# Mutations in a nanobody designed against a Rap1a immunity protein

The target is a Rap1a immunity protein domain-containing protein from Methylophaga sp., and the sequence used may cover only one domain. The binding site lies on its helices and mixes hydrophobic and charged side chains.

Target sequence: MIGYTVSLDKICLLSLLIMPLTANSASTYSGDSLHKIYLEMRYLYQIGIDIHQRYDFSDPAQISACTFEVGHNATRAKNLIGATNRIEYPDKKALIASAWAVYACSNCKGETSACDSIPEQLKQIRNVIKEQRQTSEKD

Starting nanobody (VHH): EVQLVESGGGLVQAGGSLGLSCSASGLDFRFDFPGWYRQAPGKQREFVARIFFDGRTYYADTVKGRFTISRDNAKNTVYLQMNSLKPEDTAVYYCSSIGDDLRLYWGQGTLVTVSS

A model of the two together, with the target as the first chain:
């Protein structure tokens, strides 16, 4: 979601009061890193499995209803893909592929099979985050 | 093990208000995306409201302006405040969230009945 620079329509949390004021310039990625990417992927995955259970994508009327409900998430998914391109990560190609998979999975006309690989991809990312946090807290 | 427990349902007159809560164990709502859904008898379960980790909220058009989702991180609980209730809001209300195992979890539901 490239829209992280201005995506917020509610005053909440970390990006609101002062975030545009950081010298971390065009992207505001200081400290927001892998953990925020993981949470965005989890959200989009939840959307994807939910809409595939509730909507019949062979029916144009249901595609329209689905798009009305969740279509605003397309910008979030595009910004997520951008964020994965900019972050350091051991298997960066796998991380970027995960972002494209959640984009396809959370799309009202996407193939359900795009969702299949996401659980394993997210599990690996979560394990990296947990190891980093445990090491940090000891220090 | 993950558990979601809804409470606060009951009978209320049209125009009235009711607050629902959903308590979680095995999930940490600070890092999850709990939402409310509802299902009237014989109908498909429909989306009601969702709250993000960063506080952004989304509502179904049918409840926008009348319902408010919120959370209390200290209690690991998400709330749904329902105002200006209508008979068509009568349904079983479910809390849902994705767990660390990436499975979608549902509570057992709480019944809201709105009488005219």
């Amino acid at each position: 979601m490239i829209g992280y620079t201005v995506s917020l329509d509610k005053i909440c949390l970390l990006s609101l009061l002062i975030m545009p004021l950081t010298a971390n310039s065009a992207s505001t990625y200081s400290g927001d890193s892998l953990h925020k990417i993981y949470l965005e992927m989890r959200y989009l995955y939840q959307i994807g499995i939910d809409i595939h259970q509730r909507y019949d994508f062979s029916d144009p009327a249901q595609i329209s209803a689905c798009t009305f409900e969740v279509g605003h998430n397309a910008t979030r998914a595009k910004n997520l893909i951008g964020a994965t391109n900019r972050i350091e990560y051991p298997d960066k190609k796998a991380l970027i592929a995960s972002a494209w998979a959640v984009y396809a999975c959370s799309n009202c006309k996407g193939e359900t099979s795009a969702c299949d690989s996401i659980p394993e991809q997210l599990k690996q990312i979560r394990n990296v985050i947990k190891e980093q946090r445990q090491t940090s807290e000891k220090d | 093990e993950v558990q979601l427990v809804e409470s606060g349902g009951g009978l209320v007159q049209a125009g009235g208000s009711l607050g629902l809560s959903c308590s979680a164990s095995g999930l940490d709502f600070r890092f999850d995306f709990p939402g409310w859904y509802r299902q009237a008898p014989g109908k498909q379960r429909e989306f009601v409201a969702r709250i993000f980790f960063d506080g952004r909220t989304y509502y179904a058009d049918t409840v926008k302006g009348r319902f408010t989702i919120s959370r209390d991180n200290a209690k690991n609980t998400v709330y749904l405040q329902m105002n200006s209730l209508k008979p068509e809001d009568t349904a079983v209300y479910y809390c849902s969230s994705i767990g660390d195992d990436l499975r979608l979890y549902w509570g057992q539901g709480t019944l809201v009945t709105v009488s005219s």

Numbering is sequential along each chain and follows no antibody scheme. All structures and effects on binding are computed, not measured.

In the starting model, CDR1 lies against target His35, Leu39, Arg42 and Tyr43, CDR2 extends toward His72 and Arg76, and CDR3 reaches Arg42, Pro119, Leu122 and Arg126. Each variant is built on and compared with the template, the best design so far. Mutations are always in the nanobody and are discarded unless stated otherwise.

## F33Y+R50I

This pair is expected to hurt binding. In the template, Phe33 rests against target Leu39, Arg42 and Tyr43, and Arg50 forms a salt bridge with target Asp50. Isoleucine cannot supply that charge, but the variant has no reliable pose, and neither mutation can be blamed alone.

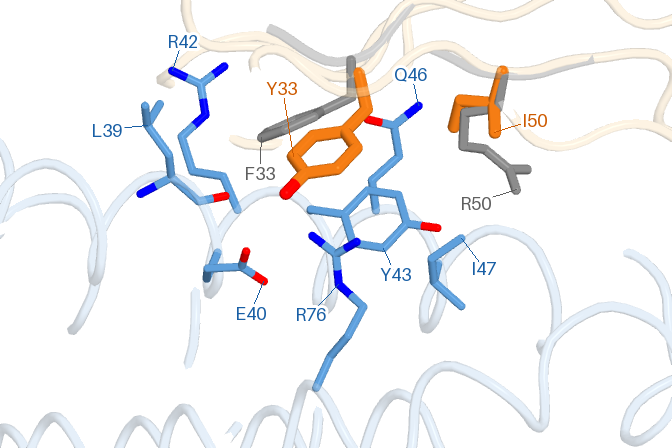
F33Y+R50I overlaid on the template's pose near target Leu39, Tyr43 and Ile47, with old side chains gray, new ones orange and target residues blue. Only one of the repeated predictions is pictured each time, with dashes for its possible hydrogen bonds; the text goes by what most predictions agree on, which may be fewer bonds.

## L104S

L104S is expected to hurt. Leu104 in CDR3 lies against target Gln46 and Ile49. Small, polar serine probably gives up that hydrophobic cover, and the nanobody can no longer be placed with confidence.

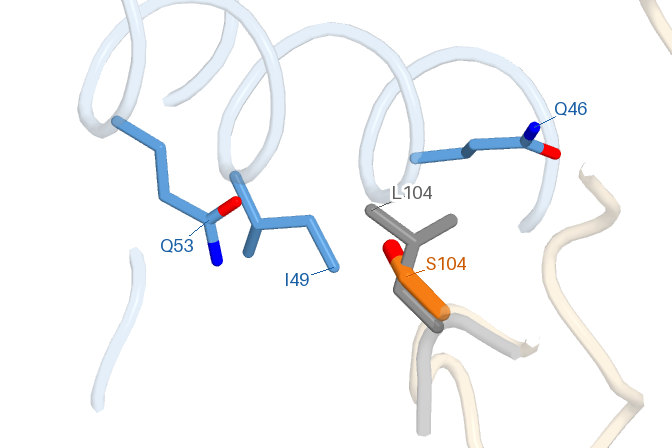
L104S overlaid on the template's pose beside target Gln46, Ile49 and Gln53.

## T57K+G99L

Together these mutations are expected to hurt. Thr57 in CDR2 has no stable target contact, whereas the Gly99 backbone hydrogen-bonds to target Arg42. A leucine might crowd that close approach, although no dependable pose emerges and neither change is isolated.

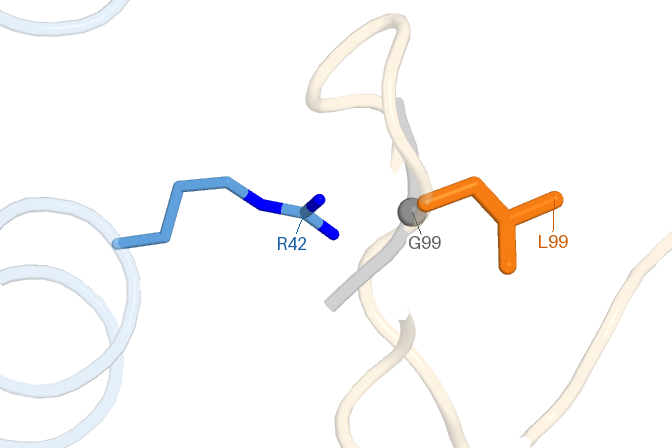
G99L beside target Arg42.

## D54L+Y59F

The prediction is that D54L+Y59F hurts. Neither CDR2 residue touches the target consistently in the template, so direct contacts do not explain why the variant's placement becomes uncertain.

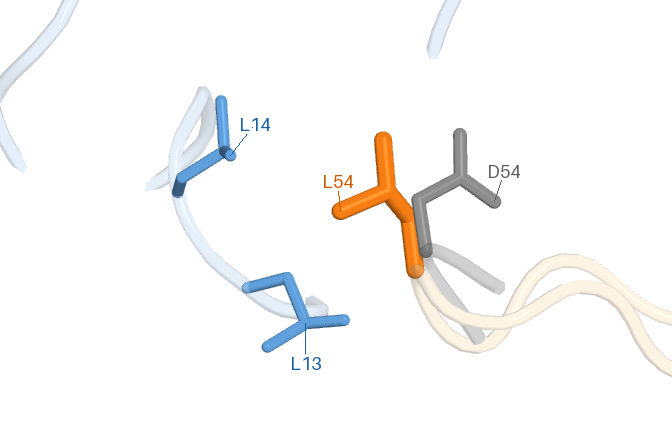
D54L overlaid on the template's pose, with target Leu13 and Leu14.

## R50M+F53T

This combination is expected to hurt. Methionine removes the charge that pairs Arg50 with target Asp50, and threonine removes the Phe53 ring that leans on target Leu39. Either loss could account for the poorly defined pose.

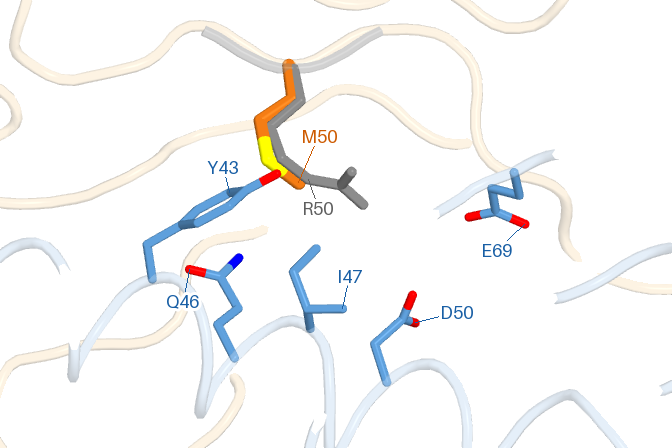
R50M overlaid on the template's pose near target Tyr43, Ile47 and Asp50.

## L102V

Shortening Leu102 to valine is expected to hurt. The CDR3 leucine nestles against target Arg42, Pro119 and Leu122. Valine, one carbon smaller, may fill this space too poorly, and no reliable binding mode results.

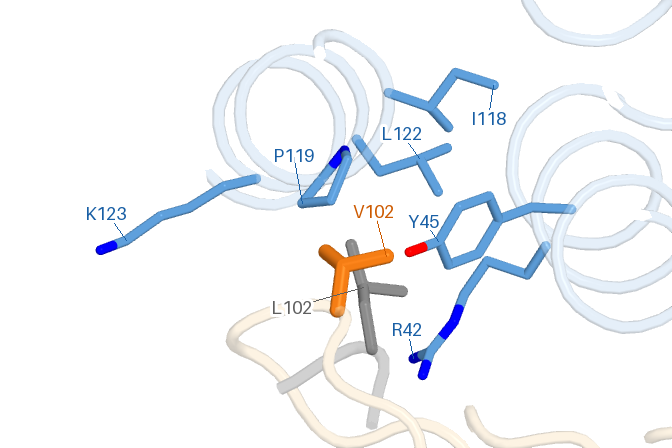
L102V among target Arg42, Pro119 and Leu122.

## D54I

D54I alone is expected to hurt, again leaving the pose unresolved. Asp54 has no steady partner here, so its acidic group may matter indirectly, perhaps for the shape of the CDR2 turn.

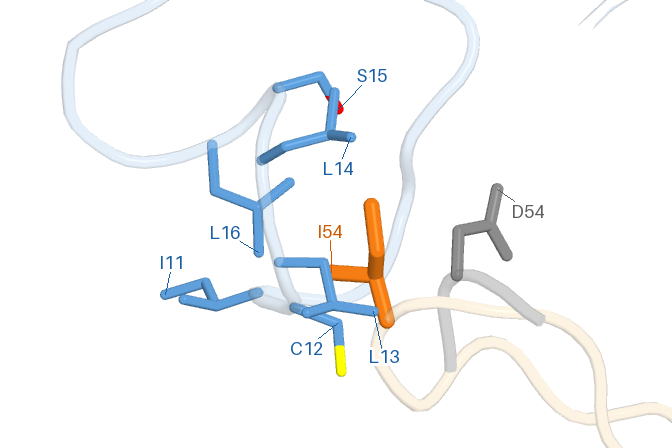
D54I overlaid on the template's pose, with target Ile11 through Leu16.

## I98P+L104Y

These two CDR3 mutations are expected to hurt. Ile98 contacts target Tyr45 and Gln46 and hydrogen-bonds to Arg42 through its backbone. Proline restricts that backbone, while tyrosine adds bulk near target Ile49. The resulting pose is too uncertain to separate their effects.

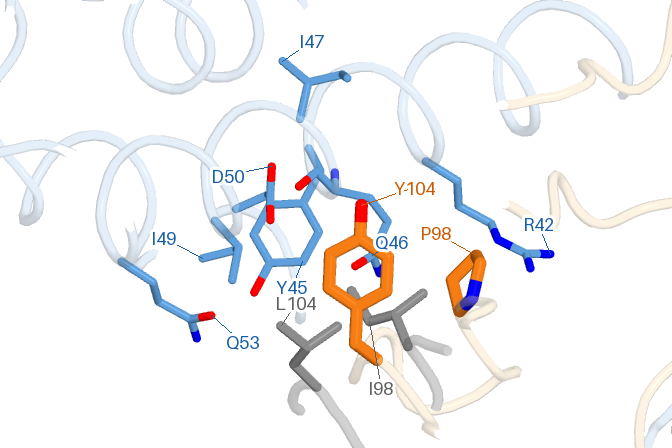
I98P+L104Y near target Arg42, Tyr45, Gln46 and Ile49.

## F33N

F33N is expected to help greatly and becomes the template. Phe33 touched target Leu39, Arg42 and Tyr43, whereas Asn33 touches only Tyr43. Nanobody Ile98 now settles against target Arg42, Leu102 trades Arg42 for Tyr45, and Arg50 loses its salt bridge. The smaller side chain may relieve crowding, since the contacts alone do not explain so large a gain.

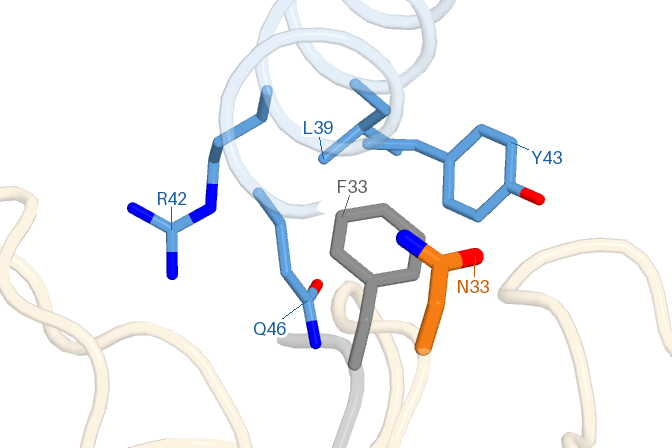
F33N beside target Leu39, Arg42, Tyr43 and Gln46.

## Y58S

Serine at position 58 is expected to hurt severely. The Tyr58 ring in CDR2 lay against target His72, while serine only grazes Glu69. Elsewhere, Arg50 leaves target Tyr43, and Ile98 and Gly99 lose contacts with target Arg42, suggesting that the whole interface loosens.

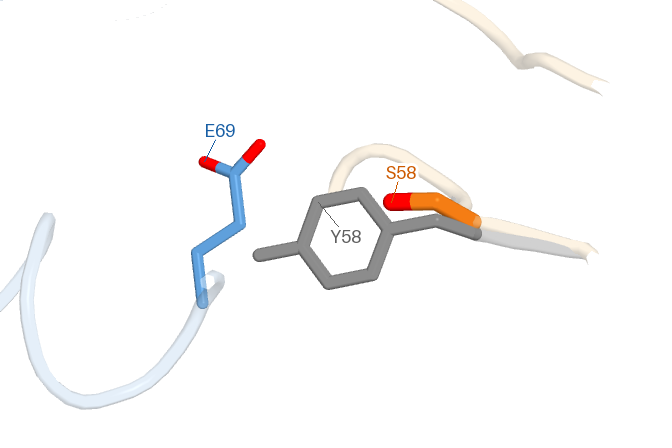
Y58S near target Glu69, with the template overlaid on the variant's pose.

## F53D+R56L

This CDR2 pair is expected to hurt badly. Phe53 covers target Leu39 and Glu40, where aspartate would remove the ring and bring like charges together. Leucine should relieve the repulsion between Arg56 and target Arg76, yet no trustworthy pose remains. The individual effects are unknown.

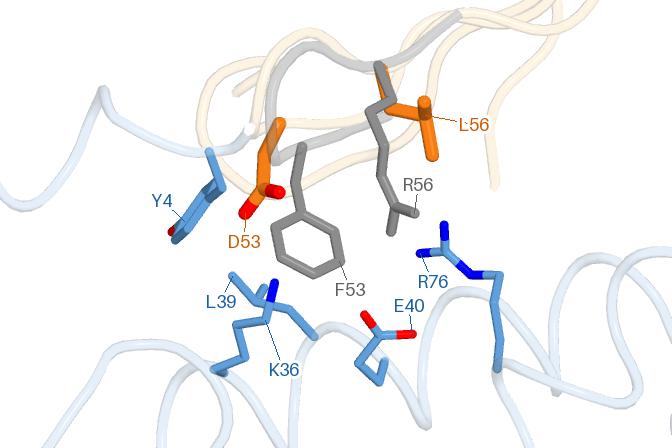
F53D+R56L overlaid on the template's pose near target Leu39, Glu40 and Arg76.

## D54V

D54V is expected to hurt substantially. Asp54 now sits near the like charge of target Glu40, but removing its charge leaves the complex ill-defined. As with isoleucine and leucine, a hydrophobic residue seems unsuited to this turn, for reasons the contacts do not reveal.

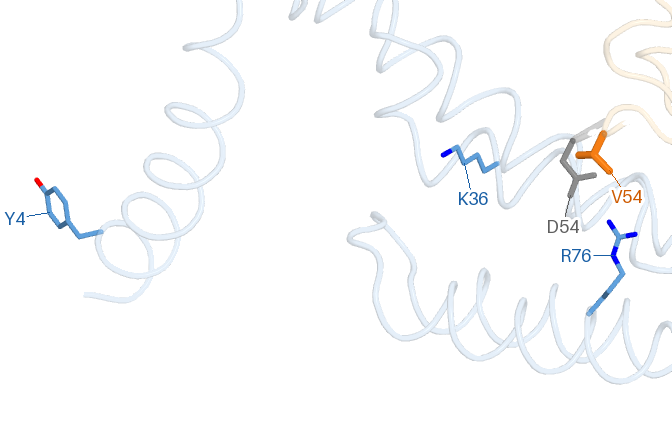
D54V with target Tyr4, Lys36 and Arg76.

## F31Y+F53Y

These mutations are expected to help, and both enter the template. Tyr53 keeps the ring against target Leu39 and Glu40 and adds a hydrogen bond to Glu40. Tyr31 in CDR1 retains target Leu39 but loses His35. The new bond is a plausible source of the gain, though this variant cannot establish that.

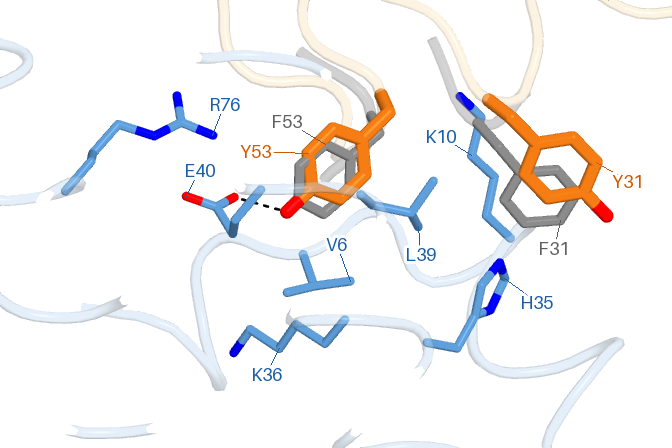
F31Y+F53Y near target His35, Leu39 and Glu40.

## L102I

Isoleucine at position 102 is expected to help and is carried forward. It keeps target Pro119 and Leu122 and exchanges Tyr45 for Lys123. The pose shifts: Arg50 regains its salt bridge with target Asp50, framework Phe47 meets target Arg54, and Asn33 leaves target Tyr43 and Gln46. Isoleucine branches like valine but retains leucine's volume, so both size and shape probably matter.

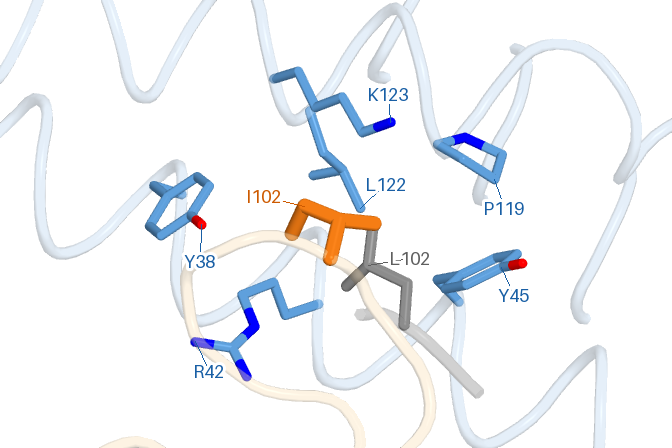
L102I beside target Tyr45, Pro119, Leu122 and Lys123.

## F52M

F52M is expected to hurt markedly. Phe52 in CDR2 spans target Tyr43, Gln46 and Ile47, whereas methionine keeps only Tyr43 and reaches toward Arg76. The pose shifts, restoring the Asn33 contacts but separating Phe47 from target Arg54. A rigid ring appears to seat this loop better than a flexible chain.

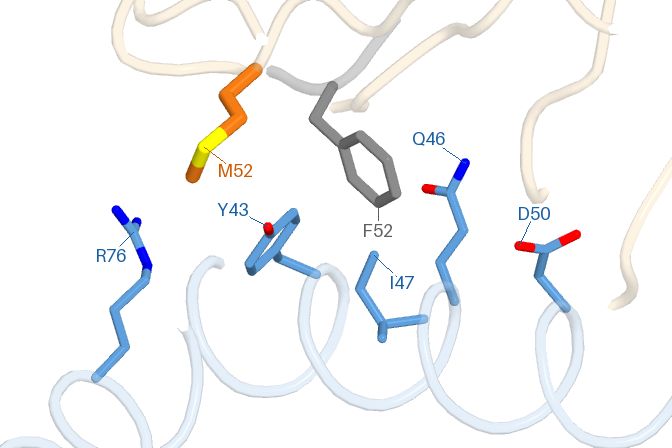
F52M near target Tyr43, Gln46, Ile47 and Arg76.

## R50Q

Glutamine at position 50 is expected to hurt considerably. Arg50 contacted target Gln46 and paired with Asp50, while the shorter, neutral Gln50 rests on Tyr43. Neighboring Phe52, Tyr53 and Arg56 also lose target contacts. Arginine's reach and charge probably help position CDR2, consistent with the earlier isoleucine and methionine variants.

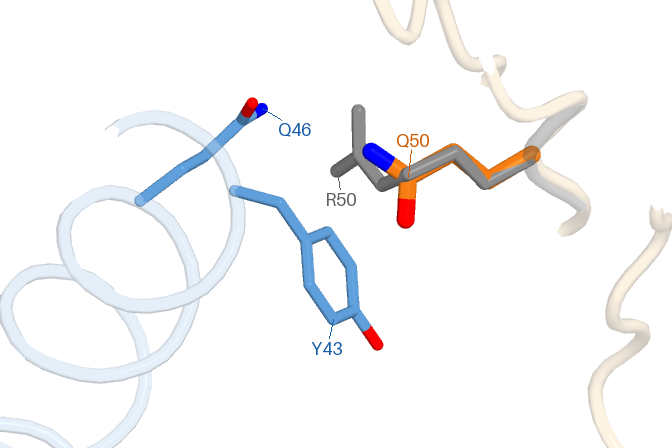
R50Q near target Tyr43 and Gln46, with the template overlaid on the variant's pose.

## Y31F+Y58V

This pair is expected to leave binding about the same. Either ring at position 31 now touches target His35 and Leu39. Tyr58 contacted target Ile47, Glu69, Val70 and His72 and hydrogen-bonded to His72 and Asn73, yet Val58 retains only Glu69. The contacts do not explain this tolerance. Valine may preserve support that serine could not, or this template may depend less on position 58.

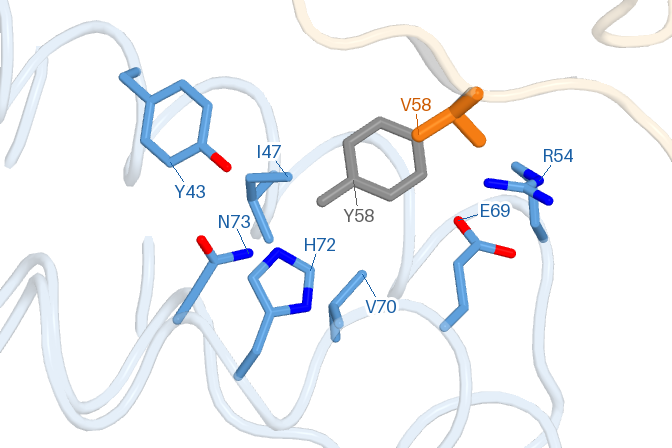
Y58V near target Ile47, Glu69, Val70, His72 and Asn73.

## Y31F

Y31F alone is expected to make little difference. Phenylalanine meets target His35 and Leu39 just as tyrosine does, so the hydroxyl seems dispensable. This suggests that Y58V is also nearly neutral and that F53Y supplied the earlier paired gain, although the template has since changed.

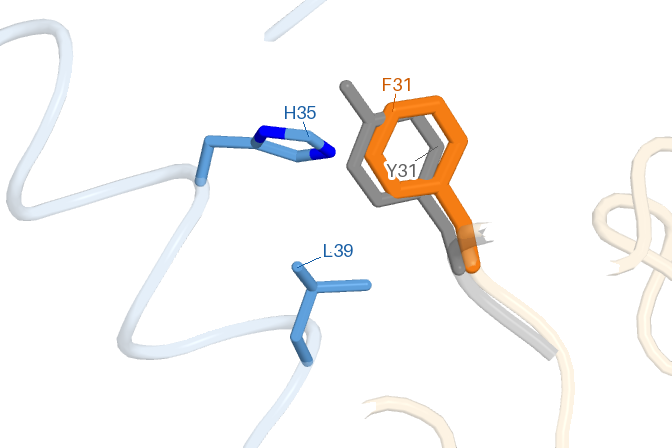
Y31F beside target His35 and Leu39.

## Final design

The best design is F31Y+F33N+F53Y+L102I. It has a confidently modelled interface and is predicted to bind far better than the starting nanobody.

Final sequence: EVQLVESGGGLVQAGGSLGLSCSASGLDFRYDNPGWYRQAPGKQREFVARIFYDGRTYYADTVKGRFTISRDNAKNTVYLQMNSLKPEDTAVYYCSSIGDDIRLYWGQGTLVTVSS

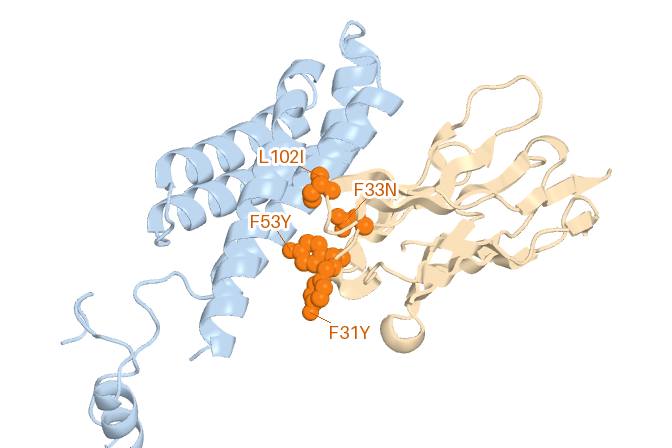
The final complex, with the target pale blue, the nanobody pale orange and side chains that differ from the start shown as orange spheres.

## What the predictions favor

Along the target helix from His35 to Asp50, the predictions favor aromatic rings: either phenylalanine or tyrosine at nanobody position 31, phenylalanine at 52 against target Tyr43 and Ile47, and tyrosine at 53, which can hydrogen-bond to target Glu40. Position 33 instead favors small, polar asparagine over phenylalanine.

Charge pairing complements these rings. In the final model, nanobody Arg50 pairs with target Asp50, Asp54 with Arg76, and both Asp32 and Asp100 with Arg42, which also hydrogen-bonds to the backbone at positions 98 and 99. At position 102, isoleucine best suits the patch formed by target Pro119, Leu122 and Lys123.

The predictions disfavor neutral residues at 50, methionine at 52, hydrophobic residues at 54, valine at 102 and serine at 58 or 104, each on the templates tested. Contact lists alone are an unreliable guide: Tyr58 touches the target extensively yet appears replaceable by valine, while Asp54 is sensitive to mutation even when it has no steady partner.